Designing a minibinder against a polymerase beta nucleotidyltransferase domain

The target is a bacterial polymerase beta nucleotidyltransferase domain-containing protein.

Target sequence: MENKYINKLKEYILDFLENEEVKVFLFGSRAKGDNAPTSDVDIGLLPHKNGTFDRSKVSLLKEKIEDLNIPYKVEIVTFDETSNDFKKFAMKDIVIWKN

Starting binder sequence: SLREEAKRSIVYLRKNIDKIKNSQLRAEVRVLLGAVVEMVKKMDPKNEEDQKGATYEIYLIAKAAAEGASDEEFKKRISILARYLYEISTN

Predicted complex (target, then binder):
Amino acid sequence: MENKYINKLKEYILDFLENEEVKVFLFGSRAKGDNAPTSDVDIGLLPHKNGTFDRSKVSLLKEKIEDLNIPYKVEIVTFDETSNDFKKFAMKDIVIWKN
Amino acid sequence: SLREEAKRSIVYLRKNIDKIKNSQLRAEVRVLLGAVVEMVKKMDPKNEEDQKGATYEIYLIAKAAAEGASDEEFKKRISILARYLYEISTN
Repeated sequence: MENKYINKLKEYILDFLENEEVKVFLFGSRAKGDNAPTSDVDIGLLPHKNGTFDRSKVSLLKEKIEDLNIPYKVEIVTFDETSNDFKKFAMKDIVIWKN
Repeated sequence: SLREEAKRSIVYLRKNIDKIKNSQLRAEVRVLLGAVVEMVKKMDPKNEEDQKGATYEIYLIAKAAAEGASDEEFKKRISILARYLYEISTN
């Protein structure tokens, strides 16, 4: 999906997490392409194995995104805190934003 | 019936999803509900056995979400959905 709000969100998140060793990806209905135009935006964060990731940035990122006036609900999900079954299911159809 | 209880549980979860305080659980429930809708749309008698495997995967998500839920009403509703998904995935 290449609408201007999703692109704005992507650019902001990648800049904000530029120096973090974390995979960033779109998941859920928008990644699968079966979303409604007003569907939530689901963003997954998966820290690299043996990498460094400042987890306090997750809360700050959520706050900063509210200031972007994105007309959809944006959910940030830390995938290392989800069940293995959820990870397997949700990661079948992702759009990688940052490795 | 379990099917009707599952339908009511889906309605409850959709109506109350923004009241889930834990953001991880909220996302898991949203993905679960989306997966159930997709499952229903793709149901095809010709491919029943392949669809049971996919449904079982959705059951595992629902089971894990129910185990992680601390609110008793959310836990109850997710558990009912998990039981239904298990039933149709193994029947």

Computation, not experiment, underlies every structure and every effect on binding described here.

The first mutant changes binder glutamine 24 to asparagine, alanine 27 to arginine and isoleucine 58 to leucine. In helix 2, Gln24 hydrogen-bonds to target Thr78 and rests against Thr82, while Ala27 grazes target Val77 and Phe86. Ile58, in helix 3, brushes target Phe89. The resulting complex is likely far looser than with the starting design, which remains the incumbent, or best so far. No reliable binding arrangement emerges, and the blame cannot be divided.

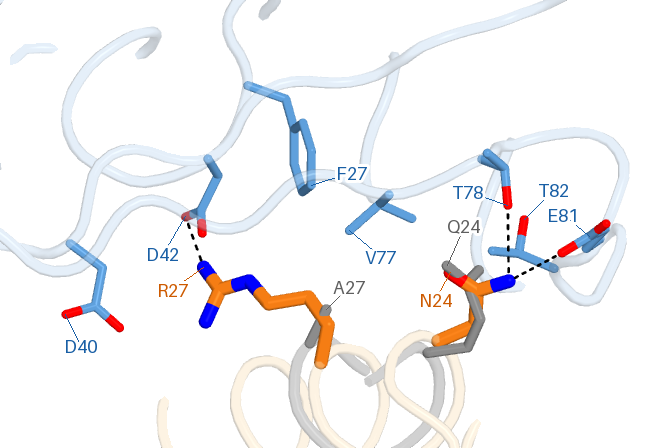
Glutamine 24 to asparagine and alanine 27 to arginine near target Val77, Thr78 and Thr82, with old side chains gray, new ones orange and target residues blue. Only one of the repeated predictions is pictured each time, with dashes for its possible hydrogen bonds; the text follows the consensus of the predictions, so the two can differ.

In helix 3, leucine 60 and isoleucine 61 both change to histidine. Leu60 lies against target Asp85, and Ile61 against target Phe86 and Phe89. With these mutations in the binder, predicted affinity falls sharply. The binder's placement becomes uncertain, perhaps because polar histidines cover this largely aromatic patch poorly.

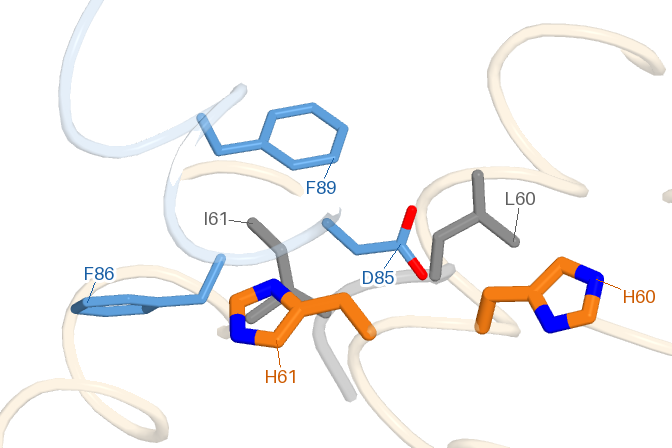
Leucine 60 and isoleucine 61 to histidine, beside target Asp85, Phe86 and Phe89.

The next mutant combines arginine 26 to lysine, glutamate 28 to arginine and leucine 60 to valine. Arg26 forms a salt bridge with target Glu75, while Glu28 and Leu60 touch target Phe86 and Asp85, respectively. The predicted binding outlook is strongly negative. With no dependable model of this complex, contacts cannot explain the loss.

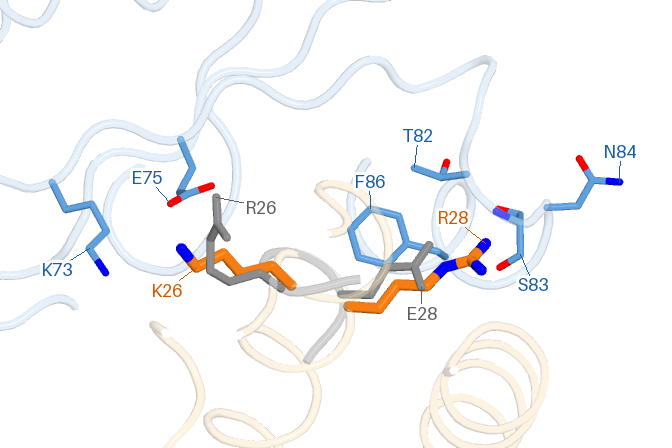
Glutamate 28 to arginine and arginine 26 to lysine, overlaid on the incumbent's pose near target Glu75 and Phe86.

Aspartate 18 to glutamine and arginine 30 to glutamine come together. Asp18, in helix 1, pairs with target Lys73, and Arg30, in helix 2, forms salt bridges with target Asp40, Asp42 and Glu75. This complex is likely much looser than the incumbent's. It has no well-defined geometry, plausibly because neutral glutamines cannot replace the charge pairs.

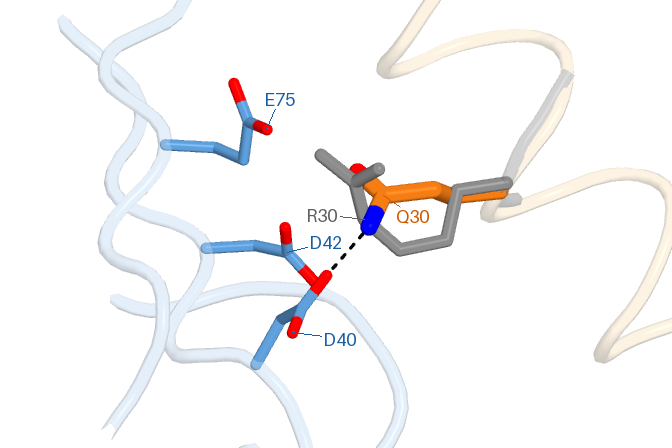
Arginine 30 to glutamine, beside target Asp40, Asp42 and Glu75.

Glutamate 28 to methionine alters the helix 2 residue lying against target Phe86. When the binder takes this mutation, predicted affinity rises greatly, and the mutant becomes the incumbent. Met28 nestles against target Val77, Thr82 and Phe86, a largely nonpolar surface that probably suits a flexible hydrophobic chain better than a carboxylate. The binder also shifts: Ala27 meets target Glu75, Val31 moves from target Phe86 to Asp42, and the salt bridges from Arg26 to target Glu75 and from Arg30 to target Asp42 disappear.

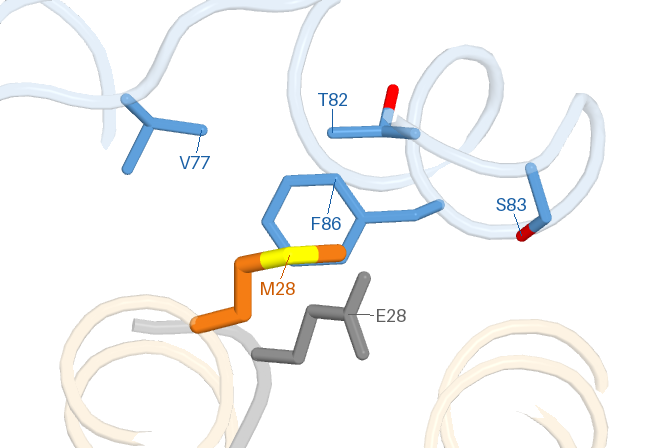
Glutamate 28 to methionine, beside target Val77, Thr82 and Phe86.

On this background, leucine 32 to tryptophan joins tyrosine 86 to glutamate. Leu32 contacts target Phe86 and Phe89, while binder Tyr86, in helix 4, lies against target Lys88, Phe89 and Lys92. The outlook for binding is likely very poor. No trustworthy pose results; crowding by tryptophan or loss of the tyrosine ring could be responsible.

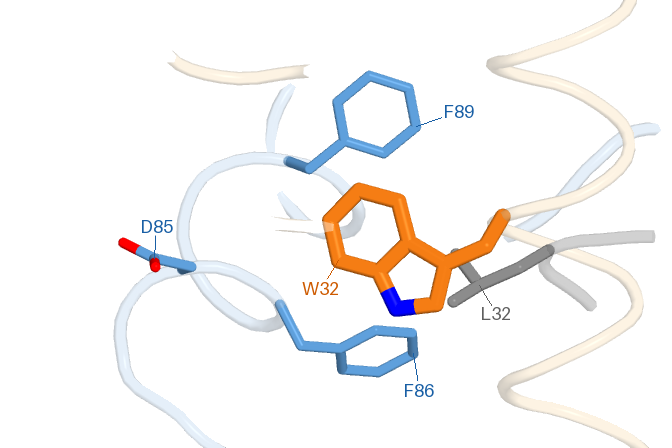
Leucine 32 to tryptophan, beside target Asp85, Phe86 and Phe89.

Alanine 82 to threonine changes a helix 4 residue that sits against target Asp85 and Phe86. The complex is likely far looser than the incumbent's. Thr82 touches target Asp85 and Phe89, and although Ser89 gains a hydrogen bond to target Lys92, Met28 loses target Val77 and Val31 loses target Asp42. The branched side chain may act as a wedge, disturbing helix 2.

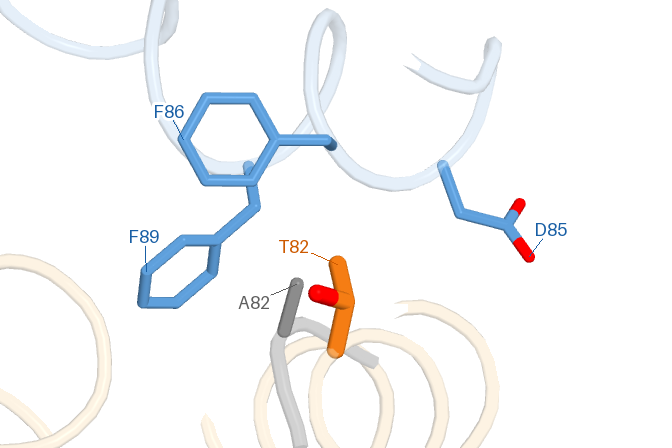
Alanine 82 to threonine, beside target Asp85, Phe86 and Phe89.

Arginine 30 to lysine is paired with glycine 34 to asparagine. Arg30 now bridges to target Glu75 but also lies against the like-charged target Lys73; Gly34 has no lasting contact. With both mutations, predicted affinity rises, making this the incumbent. Lys30 bridges to target Asp40 and Glu75, while Asn34 finds no steady partner. Relief of charge repulsion may help, but neither mutation can be credited alone.

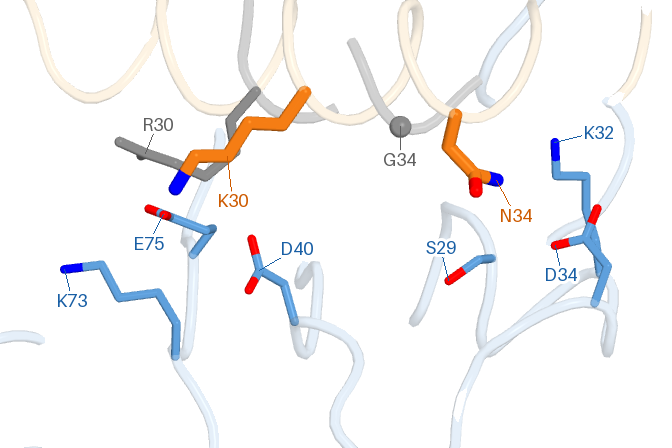
Arginine 30 to lysine and glycine 34 to asparagine, near target Asp34, Asp40, Lys73 and Glu75.

Valine 31 to methionine accompanies leucine 85 to phenylalanine. Val31 touches target Phe27 and Asp42, and Leu85, in helix 4, touches target Phe89. The predicted outlook is strongly unfavorable. Met31 reaches target Phe27, Phe86, Phe89 and Ala90, but the binder shifts, Phe85 has no steady contact, and Met28 leaves target Val77 and Thr82. The larger residues seem to buy local packing at their neighbors' expense.

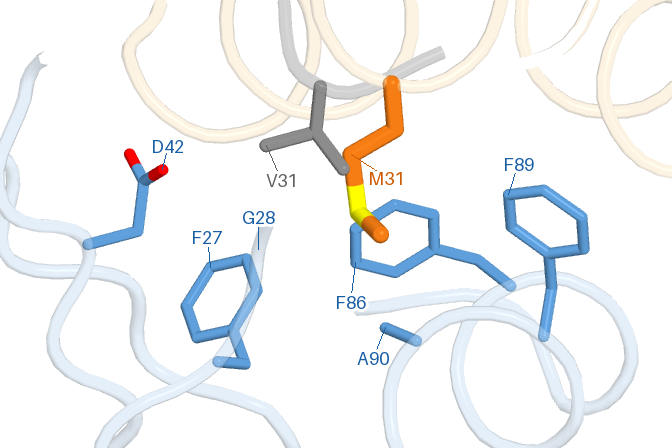
Valine 31 to methionine, among target Phe27, Phe86, Phe89 and Ala90.

Another mutant takes glutamine 24 to methionine, lysine 30 to arginine and leucine 32 to serine. Gln24 touches target Val77 and hydrogen-bonds to Thr78 and Glu81, Lys30 pairs with target Asp40 and Glu75, and Leu32 contacts target Phe86 and Phe89. The complex is likely tighter than the incumbent's, and all three mutations are kept. Met24 lies along target Val77 and Thr78, Arg30 bridges to target Asp40 and Asp42, and Ser32 only skims the phenylalanines. Val31 and Ala82 now reach target Phe89, and Ser79 hydrogen-bonds to target Ser83. Nonpolar packing by Met24, room freed by Ser32, or both may improve the fit.

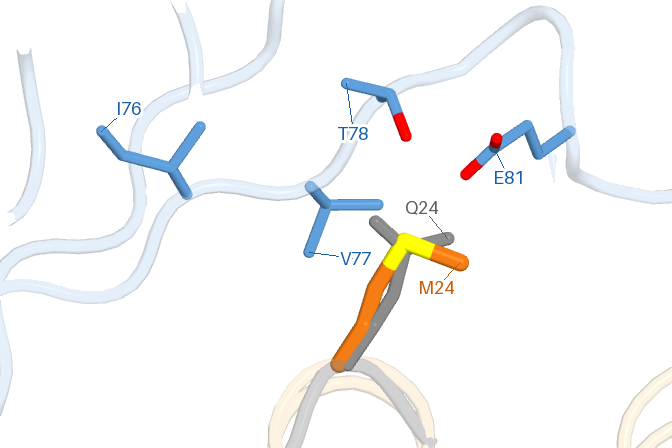
Glutamine 24 to methionine, beside target Val77, Thr78 and Glu81.

Methionine 24 to glycine changes the residue lying on target Val77 and Thr78. With glycine in place, predicted affinity falls steeply. Gly24 scarcely reaches Val77, suggesting that the methionine's packing matters, though glycine may also destabilize the helix.

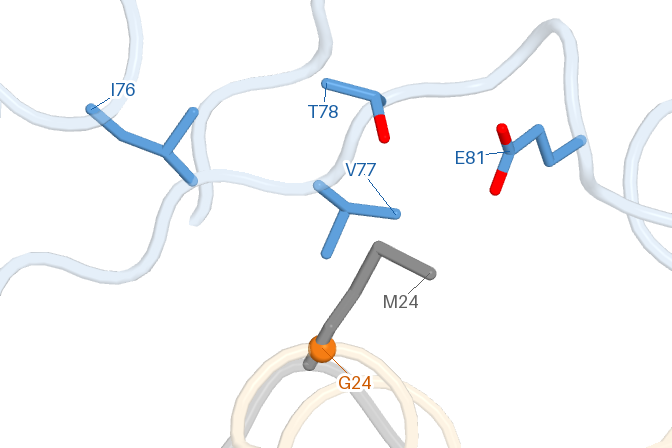
Methionine 24 to glycine, beside target Val77 and Thr78.

Arginine 30 to lysine now appears alone, replacing the partner of target Asp40 and Asp42. The binding outlook is likely neutral, and the incumbent keeps arginine. Lys30 bridges to target Asp40 and Glu75, and binder Arg83 gains a salt bridge to target Asp85. Either positive residue seems to satisfy this acidic cluster, hinting that the earlier gains involving position 30 owed more to the accompanying mutations.

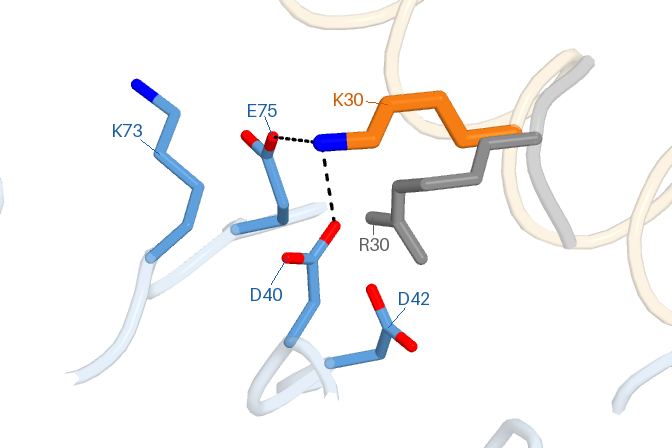
Arginine 30 to lysine, beside target Asp40, Asp42 and Glu75.

Arginine 30 to tryptophan, serine 32 to arginine and alanine 35 to isoleucine all fall in helix 2. Arg30 pairs with target Asp40 and Asp42, Ser32 skims target Phe86 and Phe89, and Ala35 rests on that same Phe89. The complex is likely much looser than the incumbent's. Its geometry is unresolved; lost salt bridges and added bulk are both plausible causes.

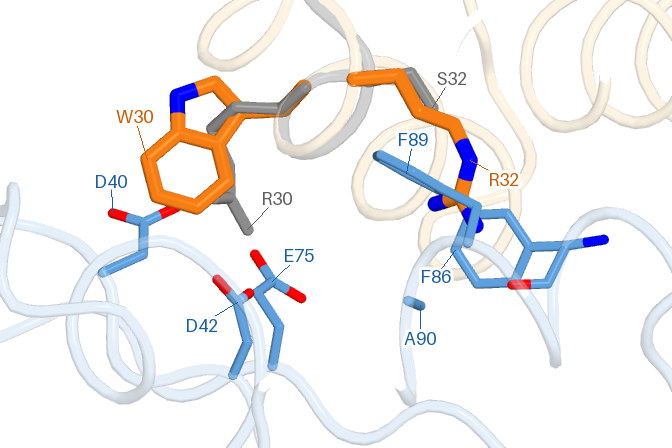
Arginine 30 to tryptophan and serine 32 to arginine, overlaid on the incumbent's pose near target Asp40, Asp42, Phe86 and Phe89.

Leucine 85 to phenylalanine, on its own, alters a contact with target Phe89. When the binder carries it, predicted affinity drops sharply. The binder can no longer be placed reliably, perhaps because a rigid ring does not fit where leucine does.

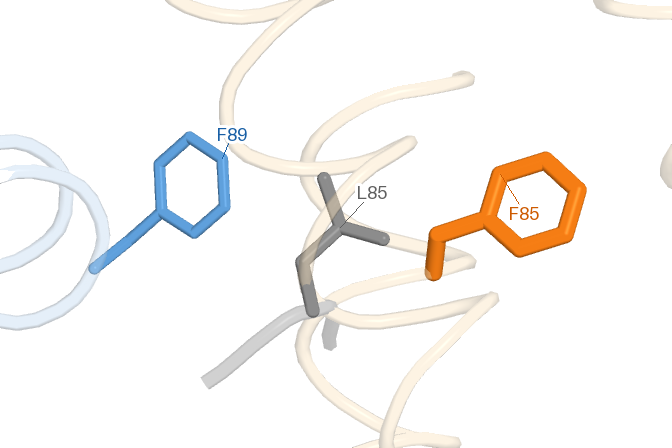
Leucine 85 to phenylalanine, overlaid on the incumbent's pose beside target Phe89.

Methionine 28 to glutamate restores the starting residue at a position touching target Val77, Thr82 and Phe86. The computed outlook is strongly negative. The binder adopts a different pose in which Glu28 has no stable contact, supporting the inference that this patch prefers a hydrophobic side chain to a charge.

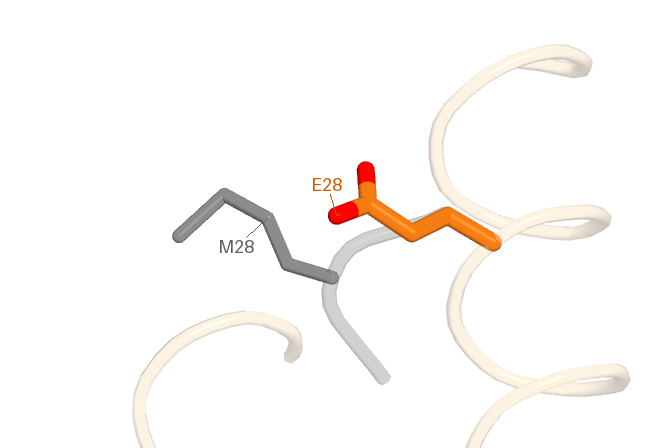
Methionine 28 to glutamate, with the incumbent laid onto the mutant's pose and no target residue near enough to draw.

Methionine 24 to threonine comes with alanine 82 to leucine. Met24 contacts target Val77 and Thr78, and Ala82 contacts target Asp85, Phe86 and Phe89. The complex is likely far looser than the incumbent's. Thr24 hydrogen-bonds to target Glu81 and Leu82 keeps alanine's partners, but Met28, Ile78 and Ser79 lose target Val77, Phe86 and Ser83, respectively. Crowding at position 82 would echo the threonine result there, although losing Met24 may also contribute.

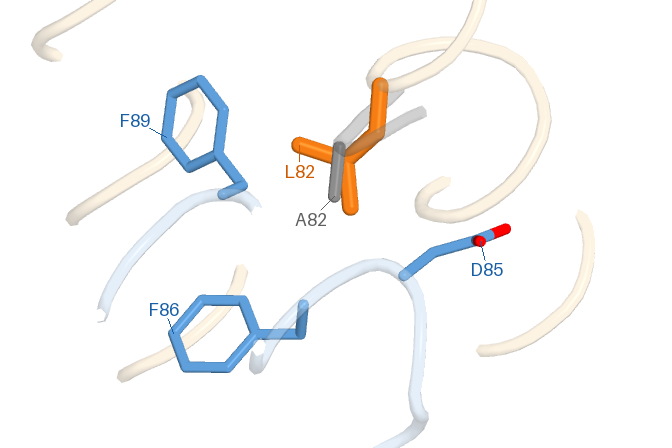
Alanine 82 to leucine, beside target Asp85, Phe86 and Phe89.

Valine 31 to isoleucine adds one carbon to a side chain touching target Phe27, Asp42 and Phe89. With this mutation, predicted affinity falls. Ile31 has the same partners, so the contacts do not explain the loss, though the space may simply fit valine better.

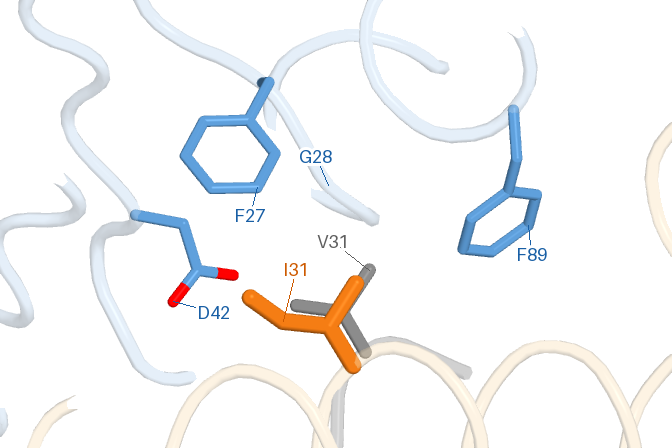
Valine 31 to isoleucine, beside target Phe27, Asp42 and Phe89.

The best design overall carries glutamine 24 to methionine, glutamate 28 to methionine, leucine 32 to serine and glycine 34 to asparagine. Its interface is confidently modelled, and it is predicted to bind far better than the starting design.

Final binder sequence: SLREEAKRSIVYLRKNIDKIKNSMLRAMVRVSLNAVVEMVKKMDPKNEEDQKGATYEIYLIAKAAAEGASDEEFKKRISILARYLYEISTN

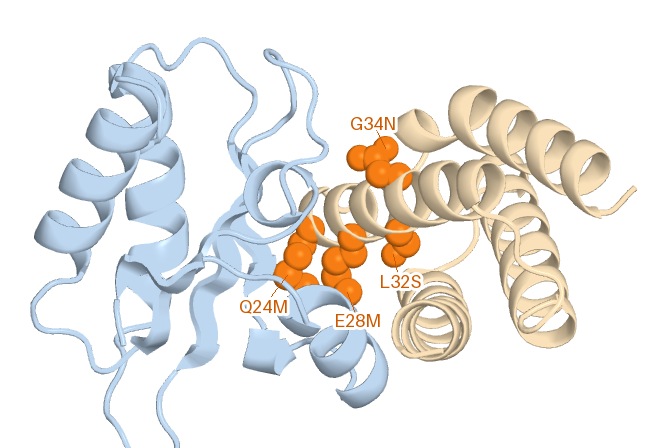
The whole final complex, with the target pale blue, the binder pale orange and side chains that differ from the start as orange spheres.

The predictions favor a binder that meets this target with helices 2 and 4. In helix 2, the clearest preference is for hydrophobic methionine at position 28, against target Val77, Thr82 and Phe86, with another at position 24 over target Val77 and Thr78. Position 30 suits a positive charge, either arginine or lysine, facing the acidic cluster around target Asp40. Around target Phe86 and Phe89, the models favor compact Val31, Ala35 and Ala82, flanked by Ile78, Leu85 and Tyr86. Ser32 and Asn34 belong to the best design, but their separate contributions are unknown.

The predictions disfavor a charge at binder position 28, glycine at 24 and larger side chains at 31, 82 or 85. Removing the positive charge at 30 or the ring at 86 also looks risky, although both occur only alongside other mutations.